Scientist: A phenylalanine on a helix of Arabidopsis PHD finger-like domain-containing protein 5A marks the site for this 81-residue minibinder.

The target is: MAKHHPDLIMCRKQPGIAIGRLCEKCDGKCVICDSYVRPCTLVRICDECNYGSFQGRCVICGGVGISDAYYCKECTQQEKDRDGCPKIVNLGSAKTDLFYERKKYGFKKR

The starting binder is: GSEEEKEEVRYFLRFFREYLRHAKEKRRELIRMKRELERRGSADDEEDLEFVEYRIRNTKRRMRWYREEIRELEEELRELQ

Co-folded model of the target and the binder:
């Protein structure tokens, strides 16, 4: 059950009002157990994880976020939604940085 | 310059093609889940069925977006040659 690589570290700082995001690959996963069960509780992330080039990144893998992140019903019942910001913070991001740089200044269409 | 522009376009093409691939796989899985829930016919599954249908609609919407972006990027790449 190695849903997240064991070397990965969650932020655990106090969440703010920003809603965590998931990339297309991770969409539907619970941010704690990686199961695809029906979501129960929206993920909130801390202000630092939602700042600058980290804004909108997938809570699980750091890719480009396209949907809201959730805790599943089981993890919510176990109160794992109360353990602080669940965003994984020790991920590489070079290619993702280009996408968010372009998003920051708008996509330029022909 | 021009080579940098081509590299940027190629990056976004790979990105949207990869995201389209994931979305297609997810839609297929969601359709299978919908069929299973319909086959079971349990009133207890009603919220799950509504959620699966919601996810299918949203996934299809994102697929349309990815296809549109891919089309535009392919045209842009041709123009840069």
């Amino acid at each position: 059950m190695a849903k997240h690589h064991p070397d990965l570290i969650m932020c655990r700082k106090q969440p703010g009002i920003a809603i965590g995001r998931l990339c297309e690959k991770c969409d539907g996963k619970c941010v704690i157990c990686d199961s695809y069960v029906r979501p129960c509780t929206l993920v909130r992330i801390c202000d630092e994880c939602n700042y600058g080039s980290f804004q909108g990144r997938c809570v699980i893998c750091g890719g480009v976020g396209i949907s809201d992140a959730y805790y599943c019903k089981e993890c919510t019942q176990q109160e794992k939604d109360r353990d602080g910001c669940p965003k994984i913070v020790n991920l590489g991001s070079a290619k993702t940085d280009l996408f968010y740089e372009r998003k920051k200044y708008g996509f330029k269409k022909r | 310059g021009s080579e940098e522009e081509k590299e940027e376009v190629r990056y976004f093409l790979r990105f949207f093609r990869e995201y389209l691939r994931h979305a297609k796989e997810k839609r297929r899985e969601l359709i299978r889940m919908k069929r299973e829930l319909e086959r079971r016919g349990s009133a207890d599954d009603e919220e799950d069925l509504e959620f699966v249908e919601y996810r299918i609609r949203n996934t299809k919407r994102r697929m349309r977006w990815y296809r549109e972006e891919i089309r535009e990027l392919e045209e842009e790449l041709r123009e840069l040659q």

Colleague: That is target Phe99, in a hydrophobic patch with Leu98, Val64 and Ile66. The binder's first helix covers it, while the second reaches target Glu24, Asp27 and Arg38. All structures and outcomes here are computed, with no measurements behind them. Each trial modifies the best design so far, the parent.

Scientist: Does E69W weaken or strengthen the association?

Colleague: Neither, by prediction. In the second helix, Glu69 has no stable contact, whereas tryptophan meets target Tyr105, Gly106 and Phe107. The binder shifts and loses contacts with target Leu98, perhaps cancelling the gain. The parent stays.

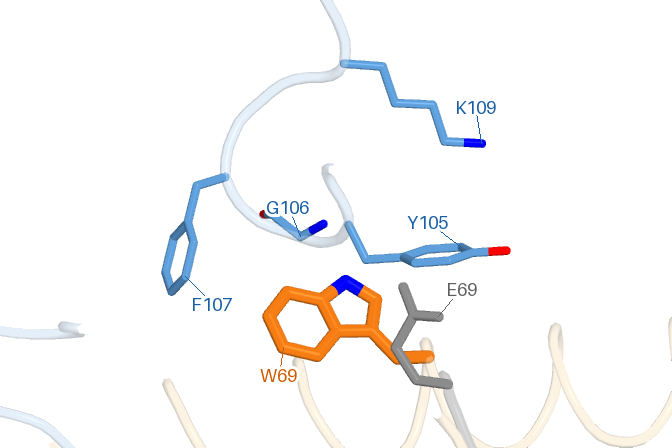
E69W beside target Tyr105, Gly106 and Phe107, with the old side chain gray, the new orange and target residues blue. The close-ups each come from a single predicted structure, whose polar contacts are dashed; the description keeps to bonds found in a majority of the models.

Scientist: Suppose F15M/Y19M/H22L is introduced. What happens?

Colleague: Predicted binding improves, making this the parent. Along the first helix, Met15 keeps target Phe99 but loses Val64. Met19 only grazes target Glu24 and Ile66, giving up tyrosine's hydrogen bond to the Val64 backbone. Leu22, like histidine, rests against target Glu24 and Lys25. These sparser contacts don't explain the gain, and no single swap can take credit.

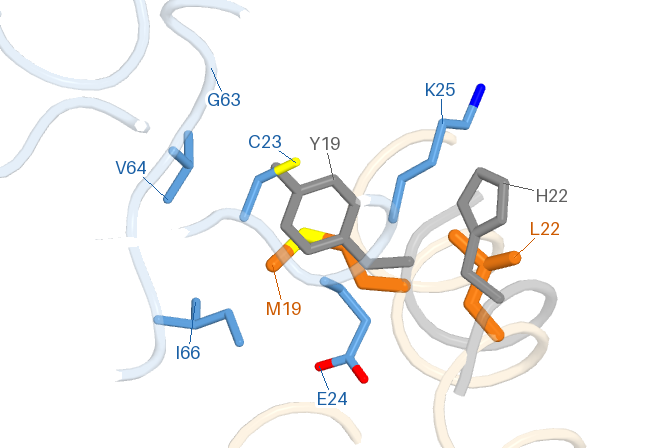
Y19M and H22L near target Glu24, Lys25, Val64 and Ile66.

Scientist: Is S2P/F16Y/F51Y an improvement or a regression?

Colleague: A large predicted regression, so it is dropped. Binder position 2 stays off the interface, and the tyrosines keep the phenylalanines' target partners, Phe99 and Pro39. But the pose moves, and binder Phe12 loses target Phe99 and Arg102. Hydroxyls may suit those nonpolar contacts poorly, though the proline could also matter.

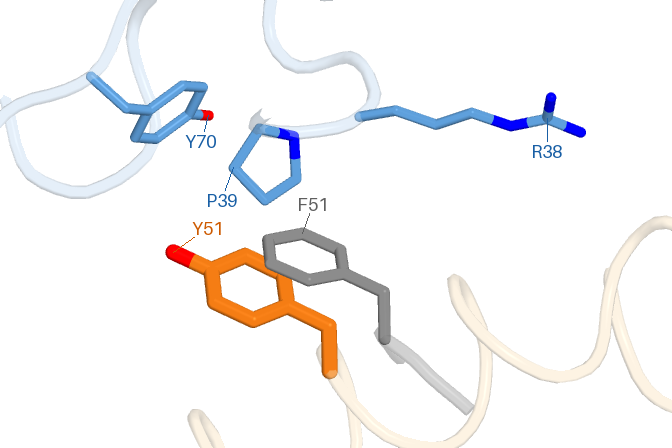
F51Y near target Arg38, Pro39 and Tyr70.

Scientist: Could Y11I/L37Y/W65E boost binding?

Colleague: No, it is expected to stay level, and the parent stands. Ile11 touches target Lys95 as tyrosine does, binder position 37 stays out of contact, and Glu65 gives up tryptophan's packing against target Ile66.

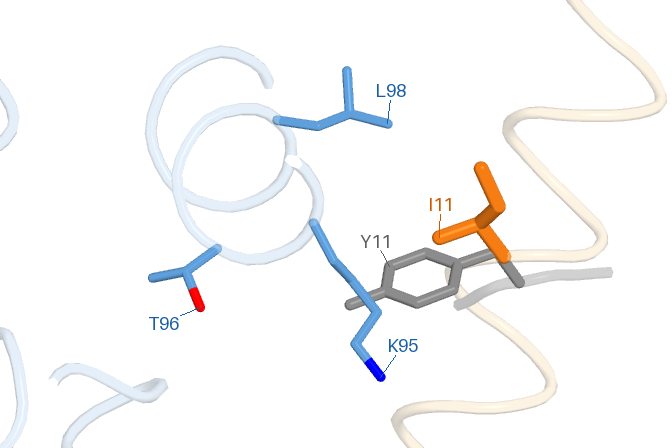
Y11I beside target Lys95, Thr96 and Leu98.

Scientist: Can K26R/V52I/E53K out-bind the parent?

Colleague: No, it ties in the predictions and is left behind. Binder Lys26 forms salt bridges with target Glu24 and Asp27. Arginine keeps only the latter and trades a backbone hydrogen bond at Glu24 for bonds at Lys25 and Asp27, plausibly an even exchange. Binder positions 52 and 53 engage nothing steadily either way.

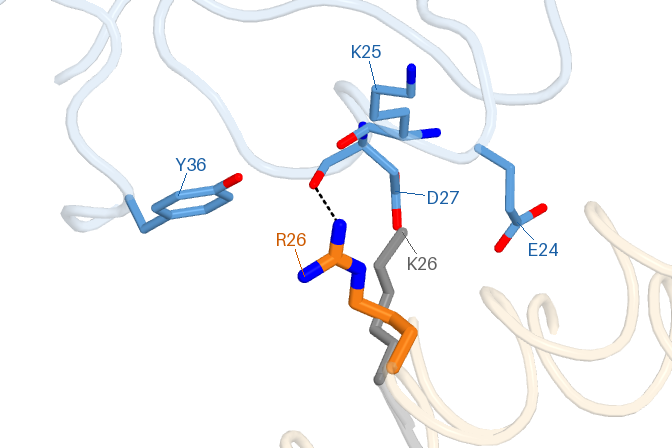
K26R near target Glu24, Lys25 and Asp27.

Scientist: Does F12L weaken or strengthen the association?

Colleague: It weakens the modelled association, so the parent is unchanged. On the first helix, leucine meets the same target residues as phenylalanine: Leu98, Phe99 and Arg102. The contacts leave the drop unexplained.

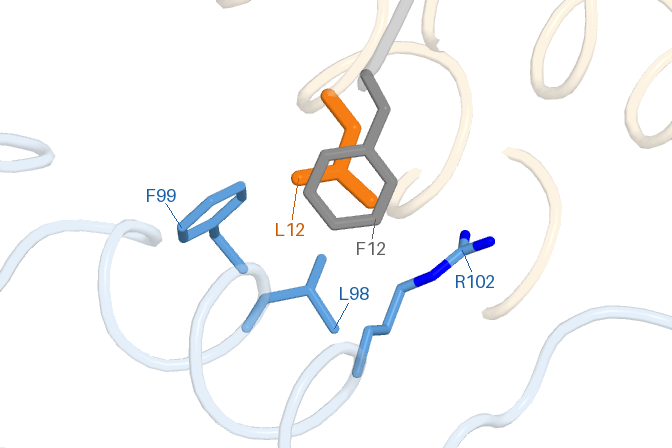
F12L beside target Leu98, Phe99 and Arg102.

Scientist: Suppose F12Y/E72Y/L73E goes in. What happens to binding?

Colleague: It is predicted to weaken, and the set is discarded. Tyr12 leaves the Phe99 patch for target Tyr105, Gly106 and Lys108. Binder position 72, previously free, meets target Arg110, while 73 goes from brushing target Arg102 to pairing with Lys108 and Arg110. In this shifted pose, binder Met15 also loses Phe99, suggesting that the new contacts poorly replace the hydrophobic ones.

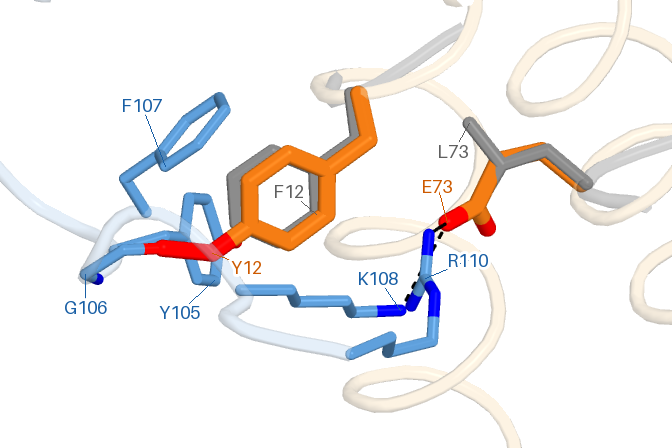
F12Y and L73E near target Tyr105, Gly106, Lys108 and Arg110, with the old binder laid onto the new pose.

Scientist: Is E72D an improvement or a regression?

Colleague: Neither, as computed, so the parent stays. Unlike the glutamate, this shorter second-helix acid forms a salt bridge with target Arg110. Such pairs often add little when water competes for them.

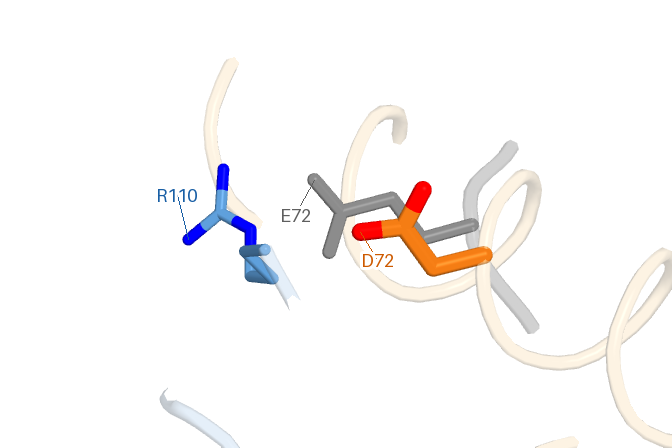
E72D beside target Arg110.

Scientist: Could E53K alone boost binding?

Colleague: No, predicted binding stays level, and the swap is set aside. Neither side chain holds a target contact, which probably explains why reversing the charge matters so little.

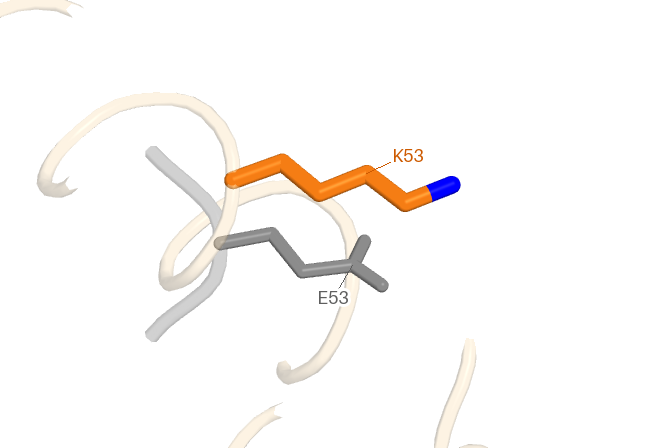
E53K, with no target residue close enough to draw.

Scientist: Can W65E alone out-bind the parent?

Colleague: No, the prediction is a tie, and binder Trp65 stays. Glutamate leaves target Ile66 and just skims Arg110 as the pose shifts, so that tryptophan's packing seems dispensable.

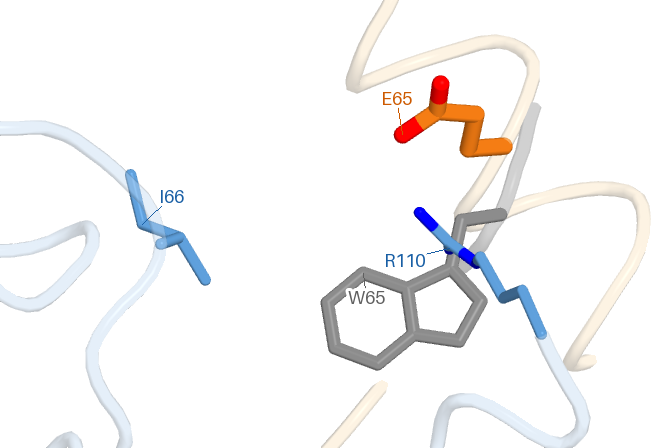
W65E with target Ile66 and Arg110.

Scientist: Does Y54F weaken or strengthen the association?

Colleague: It is expected to do neither, so nothing carries forward. Second-helix Tyr54 only brushes target Tyr70, and phenylalanine has no lasting contact. There is apparently little to lose.

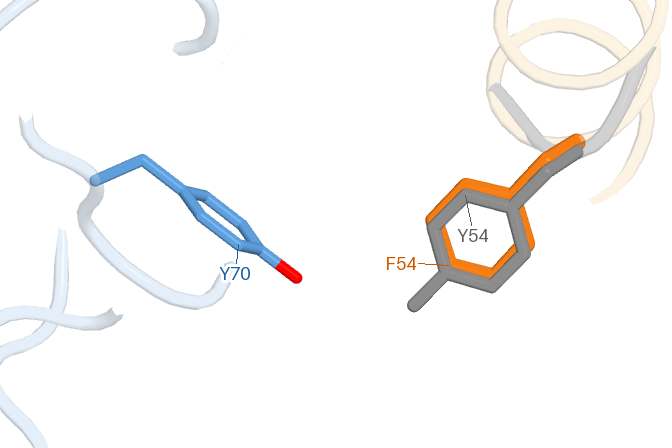
Y54F near target Tyr70.

Scientist: Suppose E72W is introduced. What then?

Colleague: Little change is predicted, and the parent holds. Tryptophan lies against target Lys109 and Arg110, where glutamate has no steady partner. That end of the target may be too mobile to reward packing.

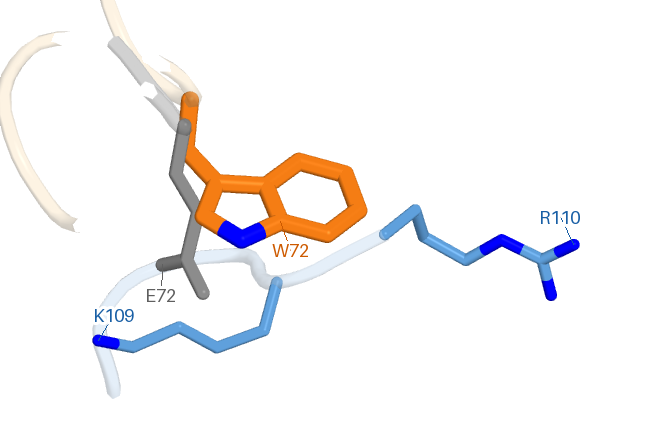
E72W beside target Lys109 and Arg110.

Scientist: Is Y11I/F12L/E72D an improvement or a regression?

Colleague: A predicted improvement, and the new parent. Ile11 keeps target Lys95 and adds Leu98, Leu12 retains target Leu98, Phe99 and Arg102, and Asp72 has no stable partner. Binder Met15, Met19 and Trp65 also gain target Lys95, Val64 and Phe99, respectively. F12L alone fares worse, E72D alone ties, and Y11I ties in other company, so context seems decisive. Perhaps the neighbouring aliphatic side chains fit the patch better together.

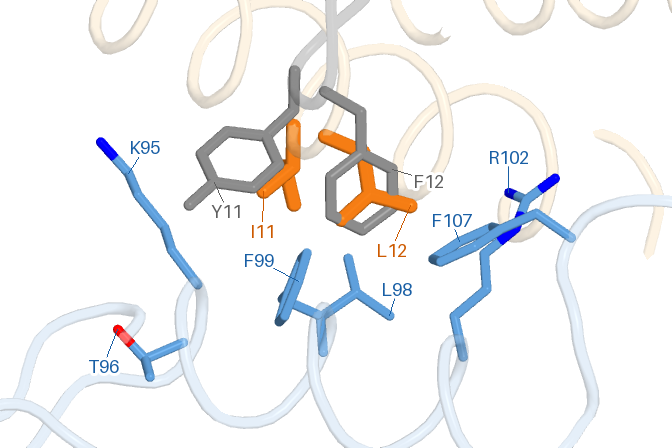
Y11I and F12L near target Lys95, Leu98, Phe99 and Arg102.

Scientist: Could F51W boost binding?

Colleague: Yes, a slight boost is predicted, and it joins the parent. On the second helix, phenylalanine covers target Pro39, while tryptophan also reaches Arg38. The broader ring plausibly offers a face for the arginine to lie against.

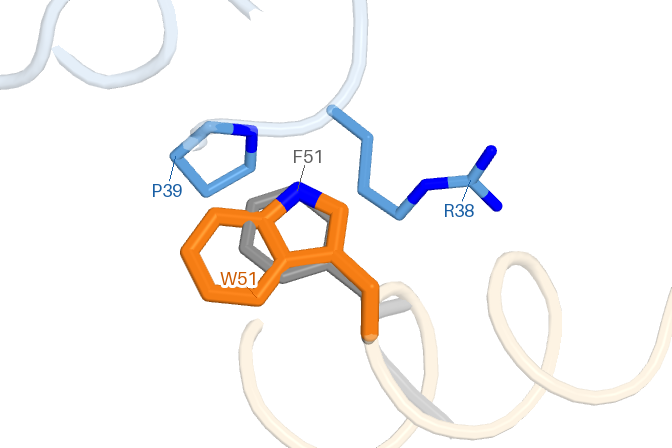
F51W beside target Arg38 and Pro39.

Scientist: Can M15W out-bind the parent?

Colleague: No, it is predicted to fall far short, so binder Met15 stays. Methionine nestles against target Lys95 and Phe99, but with tryptophan the binder cannot be placed reliably. The rigid double ring may be too bulky, though there are no trustworthy contacts to confirm that.

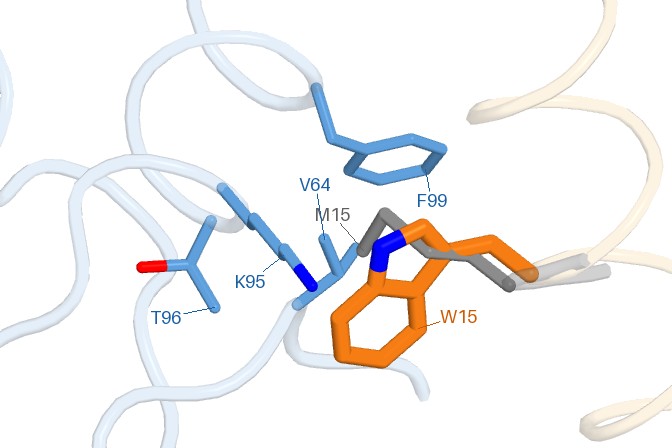
M15W with target Val64, Lys95, Thr96 and Phe99.

Scientist: Which design is best overall?

Colleague: The one carrying Y11I/F12L/F15M/Y19M/H22L/F51W/E72D. Its predicted binding is far better than the starting binder's, with moderate confidence in the interface.

Its sequence is: GSEEEKEEVRILLRMFREMLRLAKEKRRELIRMKRELERRGSADDEEDLEWVEYRIRNTKRRMRWYREEIRDLEEELRELQ

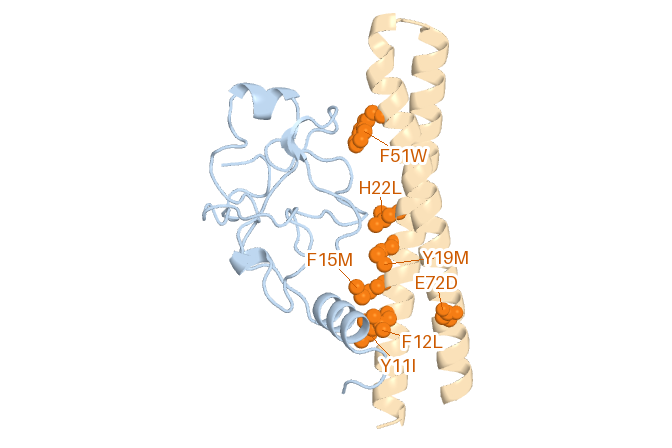
The final complex, with the target pale blue, the binder pale orange and side chains that differ from the start as orange spheres.

Scientist: What does this target want from a binder?

Colleague: The predictions favor an aliphatic face on the first helix: Ile11, Leu12 and Met15 over target Lys95, Leu98 and Phe99, then Met19 at target Val64 and Leu22 at Lys25. These are supported as combinations, alongside the retained binder Phe16. On the second helix, they slightly prefer a broad aromatic at 51, over target Arg38 and Pro39.

The best design also keeps its complementary charges, with binder Lys26, Arg55 and Arg62 facing the target's Glu24 and Asp27, and binder Asp48 facing Arg38, though no trial isolates their worth. The predictions argue against tryptophan at 15, leucine at 12 on its own, and sets of swaps that pull the first helix off target Phe99. Extra contacts with the target's tail bring no predicted gain by themselves.